# A two-helix minibinder against hydrogenase 2 maturation protease

Hydrogenase 2 maturation protease is a bacterial enzyme that trims the large subunit of a hydrogenase during its assembly. The site studied here combined leucine-rich loops with helices bearing both hydrophobic and charged side chains.

Target sequence: MERITVLGIGNILLQDEGFGVRVIEQLQQRYCFPANVQVLDGGTLGLELIRFITGTNKLMVIDAIDGGGAPGFFYRFAGSEAELYLQHQVSMHELGLKDVLATLTLLEKPVGEVIIMGVEPASLELGLALSAPVSAMVDRALLEIIAQLAVWQVEAGLNGTIKTGVY

The binder was a 67-residue minibinder of two helices.

Starting sequence: MKEEYKEALKIAKKYMKKEKKEYKKFMKEFLEENGGNNEELKKALRSFYDKQIAYIKELIKEVKKKL

In silico complex, binder last:
Amino acid sequence: MERITVLGIGNILLQDEGFGVRVIEQLQQRYCFPANVQVLDGGTLGLELIRFITGTNKLMVIDAIDGGGAPGFFYRFAGSEAELYLQHQVSMHELGLKDVLATLTLLEKPVGEVIIMGVEPASLELGLALSAPVSAMVDRALLEIIAQLAVWQVEAGLNGTIKTGVY
Amino acid sequence: MKEEYKEALKIAKKYMKKEKKEYKKFMKEFLEENGGNNEELKKALRSFYDKQIAYIKELIKEVKKKL
Repeated sequence: MERITVLGIGNILLQDEGFGVRVIEQLQQRYCFPANVQVLDGGTLGLELIRFITGTNKLMVIDAIDGGGAPGFFYRFAGSEAELYLQHQVSMHELGLKDVLATLTLLEKPVGEVIIMGVEPASLELGLALSAPVSAMVDRALLEIIAQLAVWQVEAGLNGTIKTGVY
Repeated sequence: MKEEYKEALKIAKKYMKKEKKEYKKFMKEFLEENGGNNEELKKALRSFYDKQIAYIKELIKEVKKKL
């Protein structure tokens, strides 16, 4: 079976820049997955992200995307579009997914297929909450992730029980 | 003072403390698993760590300005 990683990235301290992480939190709460699928909150992993992504054949990245659209506009990049997005994702003030992927290339273990999904942010101010238009897109992103996993021949199960502290 | 910014500061400090605490162990284990004394890999990992720490430090500065 191919190794599949669904990764949320972004900074939850900057409102909509945390969109990818917020989507992953909801994905983990609502769904369960086969053993070949790894769901990662990239906002907390730091250097460990390199270790967790090593060996991934198919990578899905969820992010806030500045594509020039209206707030909440949904983007999906594959193939050359995903490559272009990754090439332009360079900043000393951002989580360096490009640097992670370059490190995997040095290890001769590059990721295979990459899909990038996300939404146009409305606000990148300091704050912990998604803006209204971006918050409204969380459920859409979940459905798009499940649809892409189905293309990769993965069926997600619904999590019928809330996995909060129990008692 | 905004409760949200206090929580953001707490989160940012927690991220930086975790990354600094785990750096040496990660470097030792990951290098042993993936190449031993590969200097190019060591430099890439150090660069990533330095960028992460610098980014978190900037976030802490920005949050403190709001408090």

All structures and binding effects described here were computed, and only experiments could confirm them. Each mutant was made from the running best and compared with it.

## Target Arg51 and the ends of the site

Binder Glu29 to Tyr: a worse binder, by prediction. The glutamate, on helix 1, had formed a salt bridge with target Arg51, which a neutral ring cannot reproduce. The mutant could not be placed reliably on the target, so its contacts remained unknown.

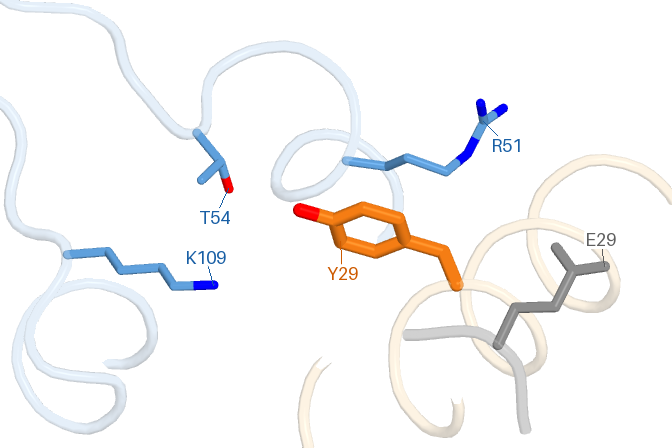
Glu29 to Tyr near target Arg51, Thr54 and Lys109, with the old side chain gray, the new one orange and target residues blue. In every panel, a dashed line is a polar contact in that particular model; the discussion ignores those that don't recur across predictions.

When binder Glu40 was changed to Gln, the complex was predicted to form more readily. Both side chains rested on target Leu106 from helix 2, and binder Leu41 now reached that leucine too. A neutral amide was probably easier than a carboxylate to hold against a hydrocarbon. This mutant became the running best.

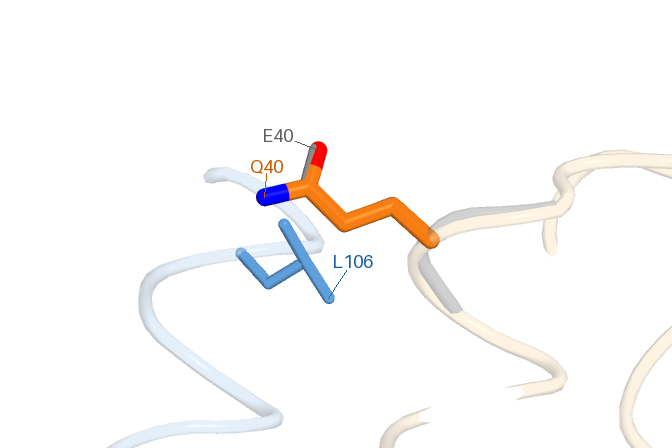
Glu40 to Gln beside target Leu106.

Computed for binder Phe26 to Glu: weaker binding. The helix 1 ring had covered target Leu47, Glu48 and Arg51. Glutamate paired with Arg51 but also brought negative charge close to Glu48, and binder Glu19 lost its hydrogen bond to the target's Leu47 backbone. The new salt bridge apparently could not offset repulsion and the loss of aromatic surface.

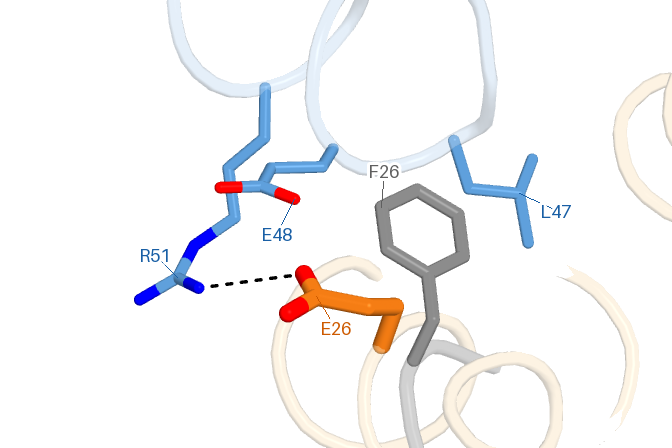
Phe26 to Glu with target Leu47, Glu48 and Arg51.

Due to binder Lys66 to Tyr, the modelled interaction was undermined. At the end of helix 2, either residue lay against target Leu126, while the distant contact between binder Leu41 and target Leu106 disappeared. The local contacts offered no clear explanation.

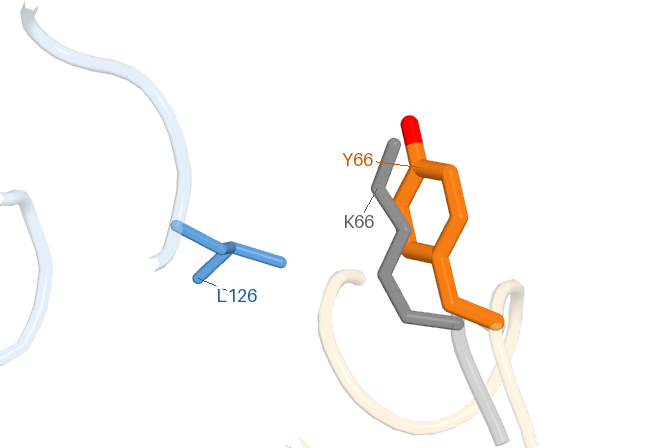
Lys66 to Tyr beside target Leu126.

Binder Glu29 to Leu: a poorer predicted binder. Leucine found no lasting partner, and target Arg51 lost its salt bridges with both position 29 and binder Glu33. Binder Tyr55 gained contact with target His93, evidently too little to compensate.

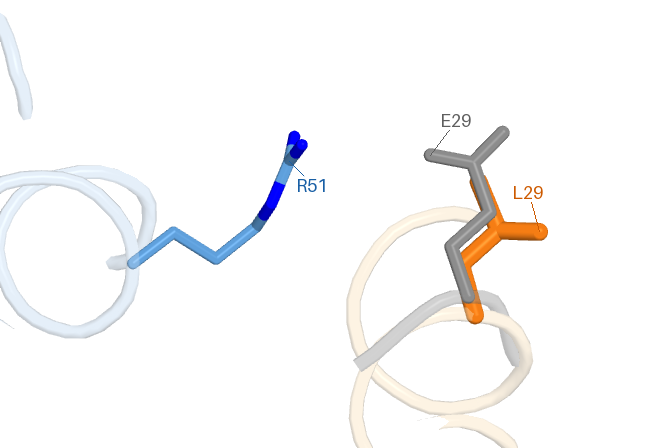
Glu29 to Leu near target Arg51.

## The target's loops and neighbouring helices

With binder Ala8 changed to Met, the complex was expected to form more readily. Alanine, on helix 1, had only grazed target Leu13 and Leu128; methionine settled against both and extended to Leu126 and Gly127. Binder Glu4 and Tyr5 gave up contacts there, but the long, flexible side chain seemed to fill the hydrophobic space better. Met8 joined Gln40 in the running best.

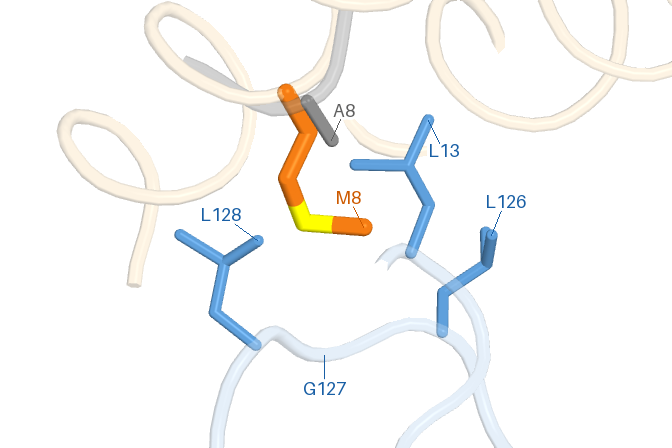
Ala8 to Met among target Leu13, Leu126, Gly127 and Leu128.

Calculated for binder Glu29 to Arg: weaker binding. The salt bridge with target Arg51 gave way to neighbouring positive charges, and binder Phe30 lost its hold on target Ile50 and Leu107, although new contacts appeared elsewhere. Aromatic, aliphatic and basic replacements had all fared worse, suggesting that this position favored an acid.

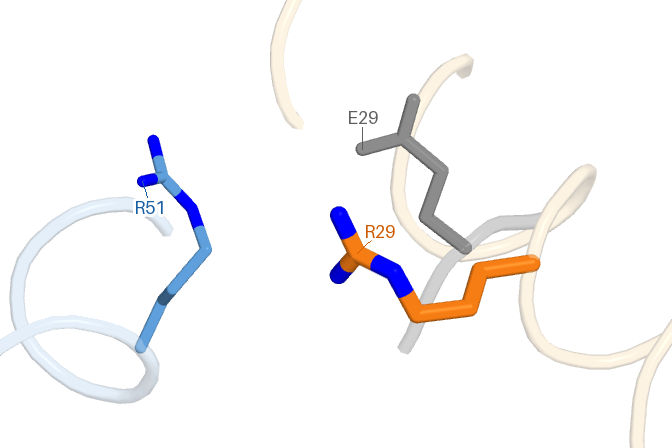
Glu29 to Arg near target Arg51.

After binder Gln52 to Arg, the predicted interaction was essentially undisturbed. Glutamine, on helix 2, had merely brushed target Gly46, whereas arginine lay against it. Losses elsewhere, including the hydrogen bond from binder Glu19 to target Leu47, may have cancelled the gain. The replacement was not kept.

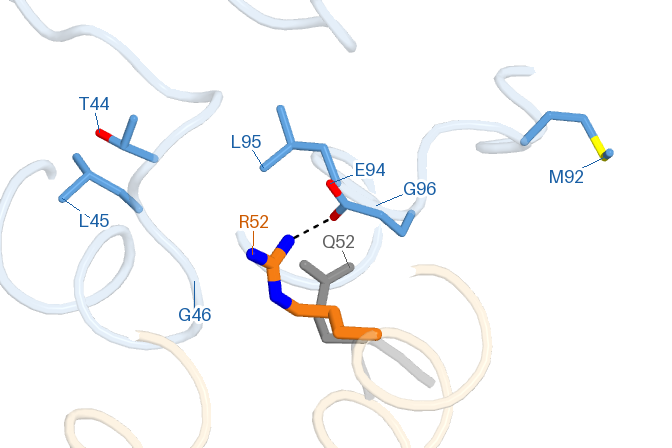
Gln52 to Arg near target Thr44 to Gly46, Met92 and Glu94 to Gly96.

Binder Gln52 to Val: no appreciable change in predicted binding. A glancing contact with target Gly46 was exchanged for one with target Leu45. The glutamine had apparently contributed little, and the running best stood.

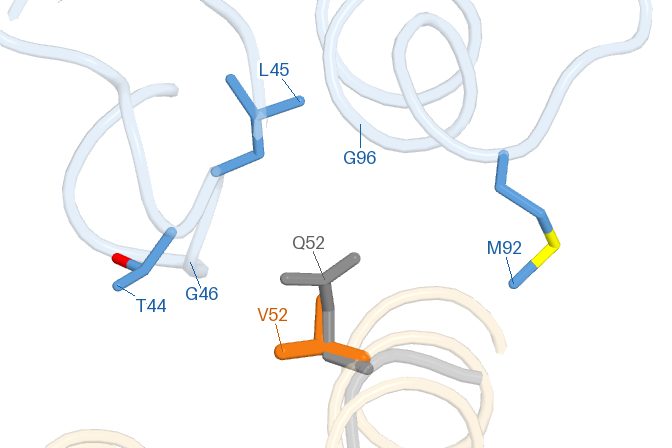
Gln52 to Val near target Thr44, Leu45, Gly46, Met92 and Gly96.

If binder Leu41 became Thr, the complex was expected to form about as readily. The smaller helix 2 residue still touched target Leu107. Binder Asn34 lost that leucine, while binder Leu45 gained target Thr103 and binder Gln52 gained target Gly46 and Leu95. These shifts seemed to balance, and Leu41 stayed.

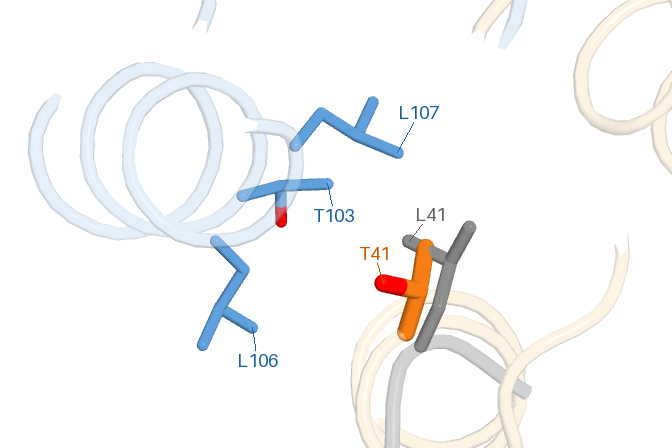
Leu41 to Thr with target Thr103, Leu106 and Leu107.

Computed for binder Ile11 to Met: virtually unaltered binding. Isoleucine, on helix 1, had touched target Leu13, and methionine added Ile12 and Leu128. The wider reach brought no evident benefit, perhaps because Met8 already covered much of this patch, and Ile11 was retained.

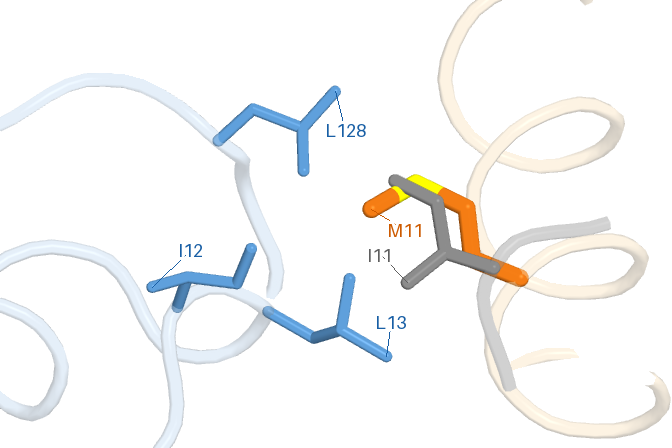
Ile11 to Met with target Ile12, Leu13 and Leu128.

## The centre of the site and its margins

Due to binder Asn34 to Phe, Phe48 to Met, Gln52 to Arg and Leu59 to Met together, the modelled interaction was reinforced. On helix 1, Phe34 gave up a hydrogen bond to target Lys109 and laid its ring against Thr54, Leu107 and Lys109. On helix 2, Met48 kept target Leu47, Ile50, Asp99 and Val100, trading Gly46 and Gly96 for Leu95 and Thr103. Arg52 lay on target Gly46 and formed a salt bridge with Glu94, while Met59 sat firmly on target Leu13 and Leu14, which leucine had only skimmed.

Closer hydrophobic packing plausibly helped, but no single replacement could be credited, and Arg52 alone had made no difference. All four entered the running best.

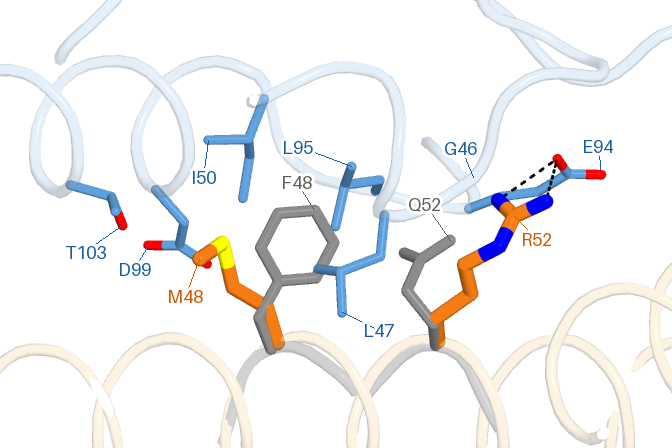
Phe48 to Met and Gln52 to Arg with target Gly46, Leu47, Ile50, Glu94, Leu95, Asp99 and Thr103.

Binder Glu62 to Gln: little change in predicted binding. Both residues, late in helix 2, scarcely reached target Leu126. Binder Arg52 lost its salt bridge with target Glu94 at no apparent cost, suggesting that the pairing was dispensable. Glu62 remained.

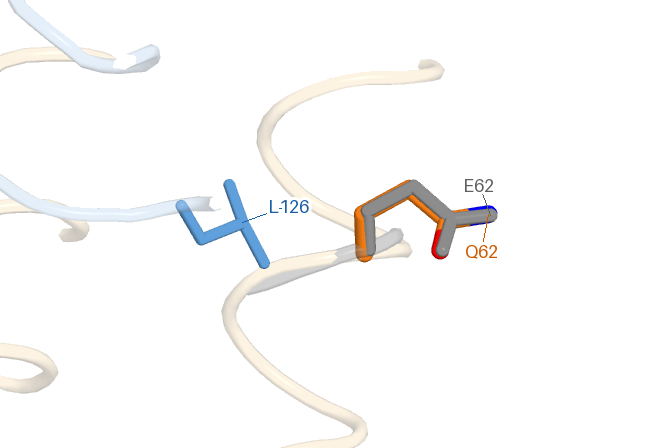
Glu62 to Gln near target Leu126.

When binder Ala44 became Ile, the complex was predicted to form about as readily. The larger helix 2 residue still only grazed target Thr103 and Leu106. Binder Glu19 lost its hydrogen bond, and binder Glu29 and Phe30 parted from target Arg51, so the Glu29 bridge was not essential in every setting. Ala44 was kept.

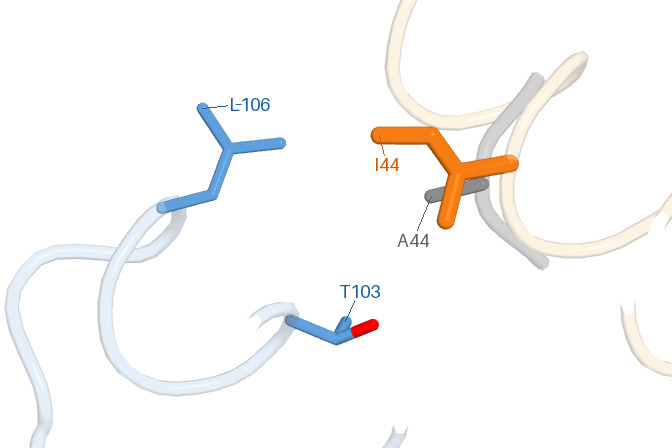
Ala44 to Ile near target Thr103 and Leu106.

Computed for binder Met8 to Leu, Leu45 to His, Arg52 to Lys and Tyr55 to Ser together: far weaker binding. No dependable placement emerged, so only the former contacts were known. Met8 had filled the patch around target Leu128, binder Leu45 had bordered target Leu47, Ile50 and Thr103, and Arg52 had paired with target Glu94. Tyr55 had hydrogen-bonded to target Asn11 and leaned on His93 and Glu94, a span too great for serine. Any of these replacements could have contributed.

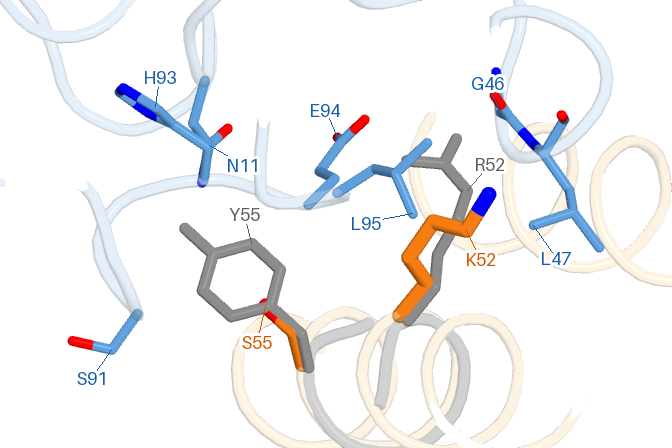
Arg52 to Lys and Tyr55 to Ser, laid onto the earlier design's pose, with target Asn11, Gly46, Leu47, Ser91 and His93 to Leu95.

## Along the binder's two helices

Following binder Met16 to Leu, the modelled interaction was practically undisturbed. Neither residue made lasting contact from this helix 1 position. Binder Ile11, Tyr15 and Arg52 gained contacts with target Ile12, Thr44 and Gly43, respectively, to no clear effect. Met16 stayed.

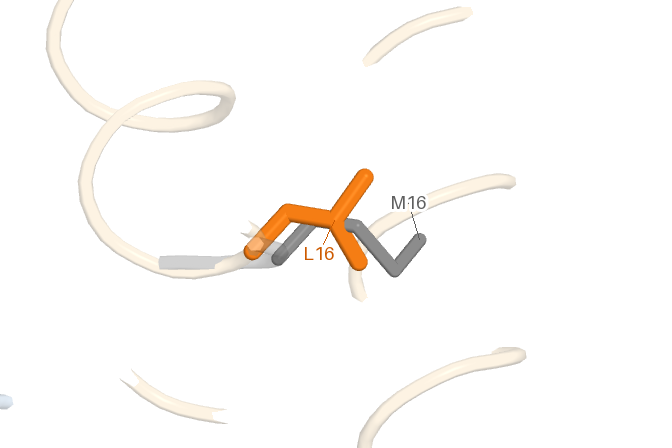
Met16 to Leu, with no target residue close enough to be drawn.

Binder Leu41 to Tyr: about the same predicted binding. The ring kept target Leu107 and added Thr103, but binder Phe30 lost target Ile50 and Arg51, among other shifts. Position 41 thus seemed tolerant of both smaller and larger residues, and leucine remained.

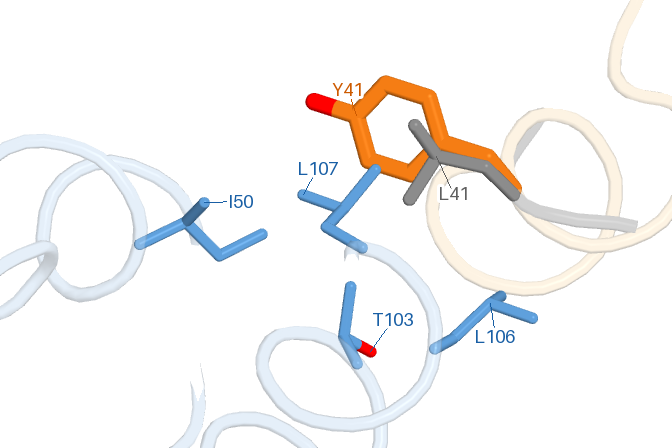
Leu41 to Tyr with target Ile50, Thr103, Leu106 and Leu107.

If the binder underwent Ala12 to Val, Glu19 to Tyr, Glu22 to Lys and Met59 to Ile, the complex was predicted to form far less readily. On helix 1, Val12 moved closer to target Leu13, Tyr19 kept the hydrogen bond to Leu47 and added Gly46, and Lys22 paired with target Glu48. However, Ile59 lost target Leu13, binder Lys18 lost its hydrogen bond to target Thr44, and binder Tyr55 no longer packed against target Asn11. The β-branched valine and isoleucine may have suited the helices poorly, but the contacts did not account for so large a decline.

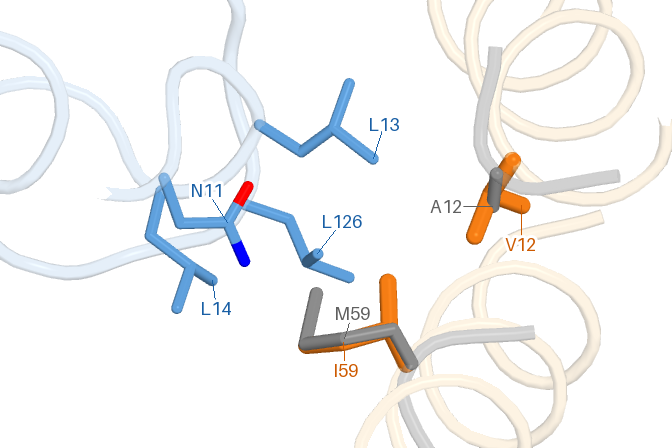
Met59 to Ile and Ala12 to Val with target Asn11, Leu13, Leu14 and Leu126.

Calculated for binder Ala44 to Arg: essentially unaltered binding. Arginine reached target Thr103 but formed no salt bridge, and binder Glu19, Glu29 and Phe30 lost the same contacts as with isoleucine. Extra bulk here appeared to offer no net benefit, so alanine stayed.

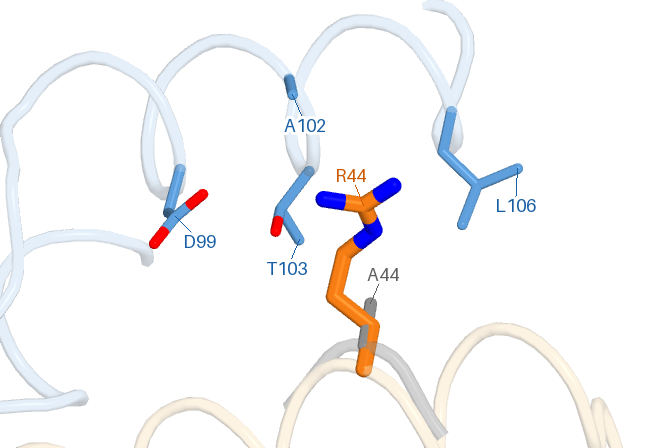
Ala44 to Arg near target Asp99, Ala102, Thr103 and Leu106.

## The assembled interface

The best design overall carried Ala8 to Met, Asn34 to Phe, Glu40 to Gln, Phe48 to Met, Gln52 to Arg and Leu59 to Met. It was predicted to bind far better than the starting design, with a confidently modelled interface.

Final sequence: MKEEYKEMLKIAKKYMKKEKKEYKKFMKEFLEEFGGNNEQLKKALRSMYDKRIAYIKEMIKEVKKKL

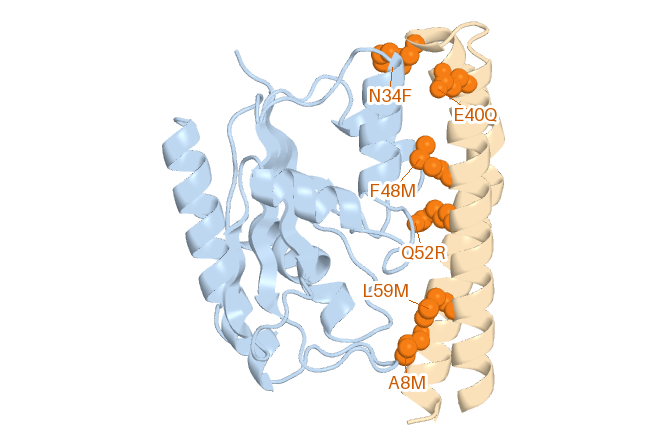
The final complex, with the target pale blue, the binder pale orange and side chains that differ from the start as orange spheres.

The predictions favored hydrophobic cover across the site. At one end, binder position 8 called for a long nonpolar side chain between target Leu13 and Leu128. Centrally, an aromatic ring at binder position 26 suited target Leu47, with binder Phe30 covering target Ile50 and Leu107. Binder Phe34, Met48, Arg52 and Met59 were supported only as a group.

Among polar residues, the predictions favored an acid at binder position 29, facing target Arg51, and a neutral amide at 40, against target Leu106. Binder Lys18, Glu19, Lys51 and Tyr55 supplied hydrogen bonds or charge pairing, though none was tested alone. Binder positions 11, 16, 41, 44, 52 and 62 tolerated the single replacements tried.

The changes to avoid, according to the predictions, were removing the acid at binder position 29, placing an acid at 26 beside target Glu48, putting tyrosine at 66, and combining replacements that gave up Met8, Tyr55 or Met59.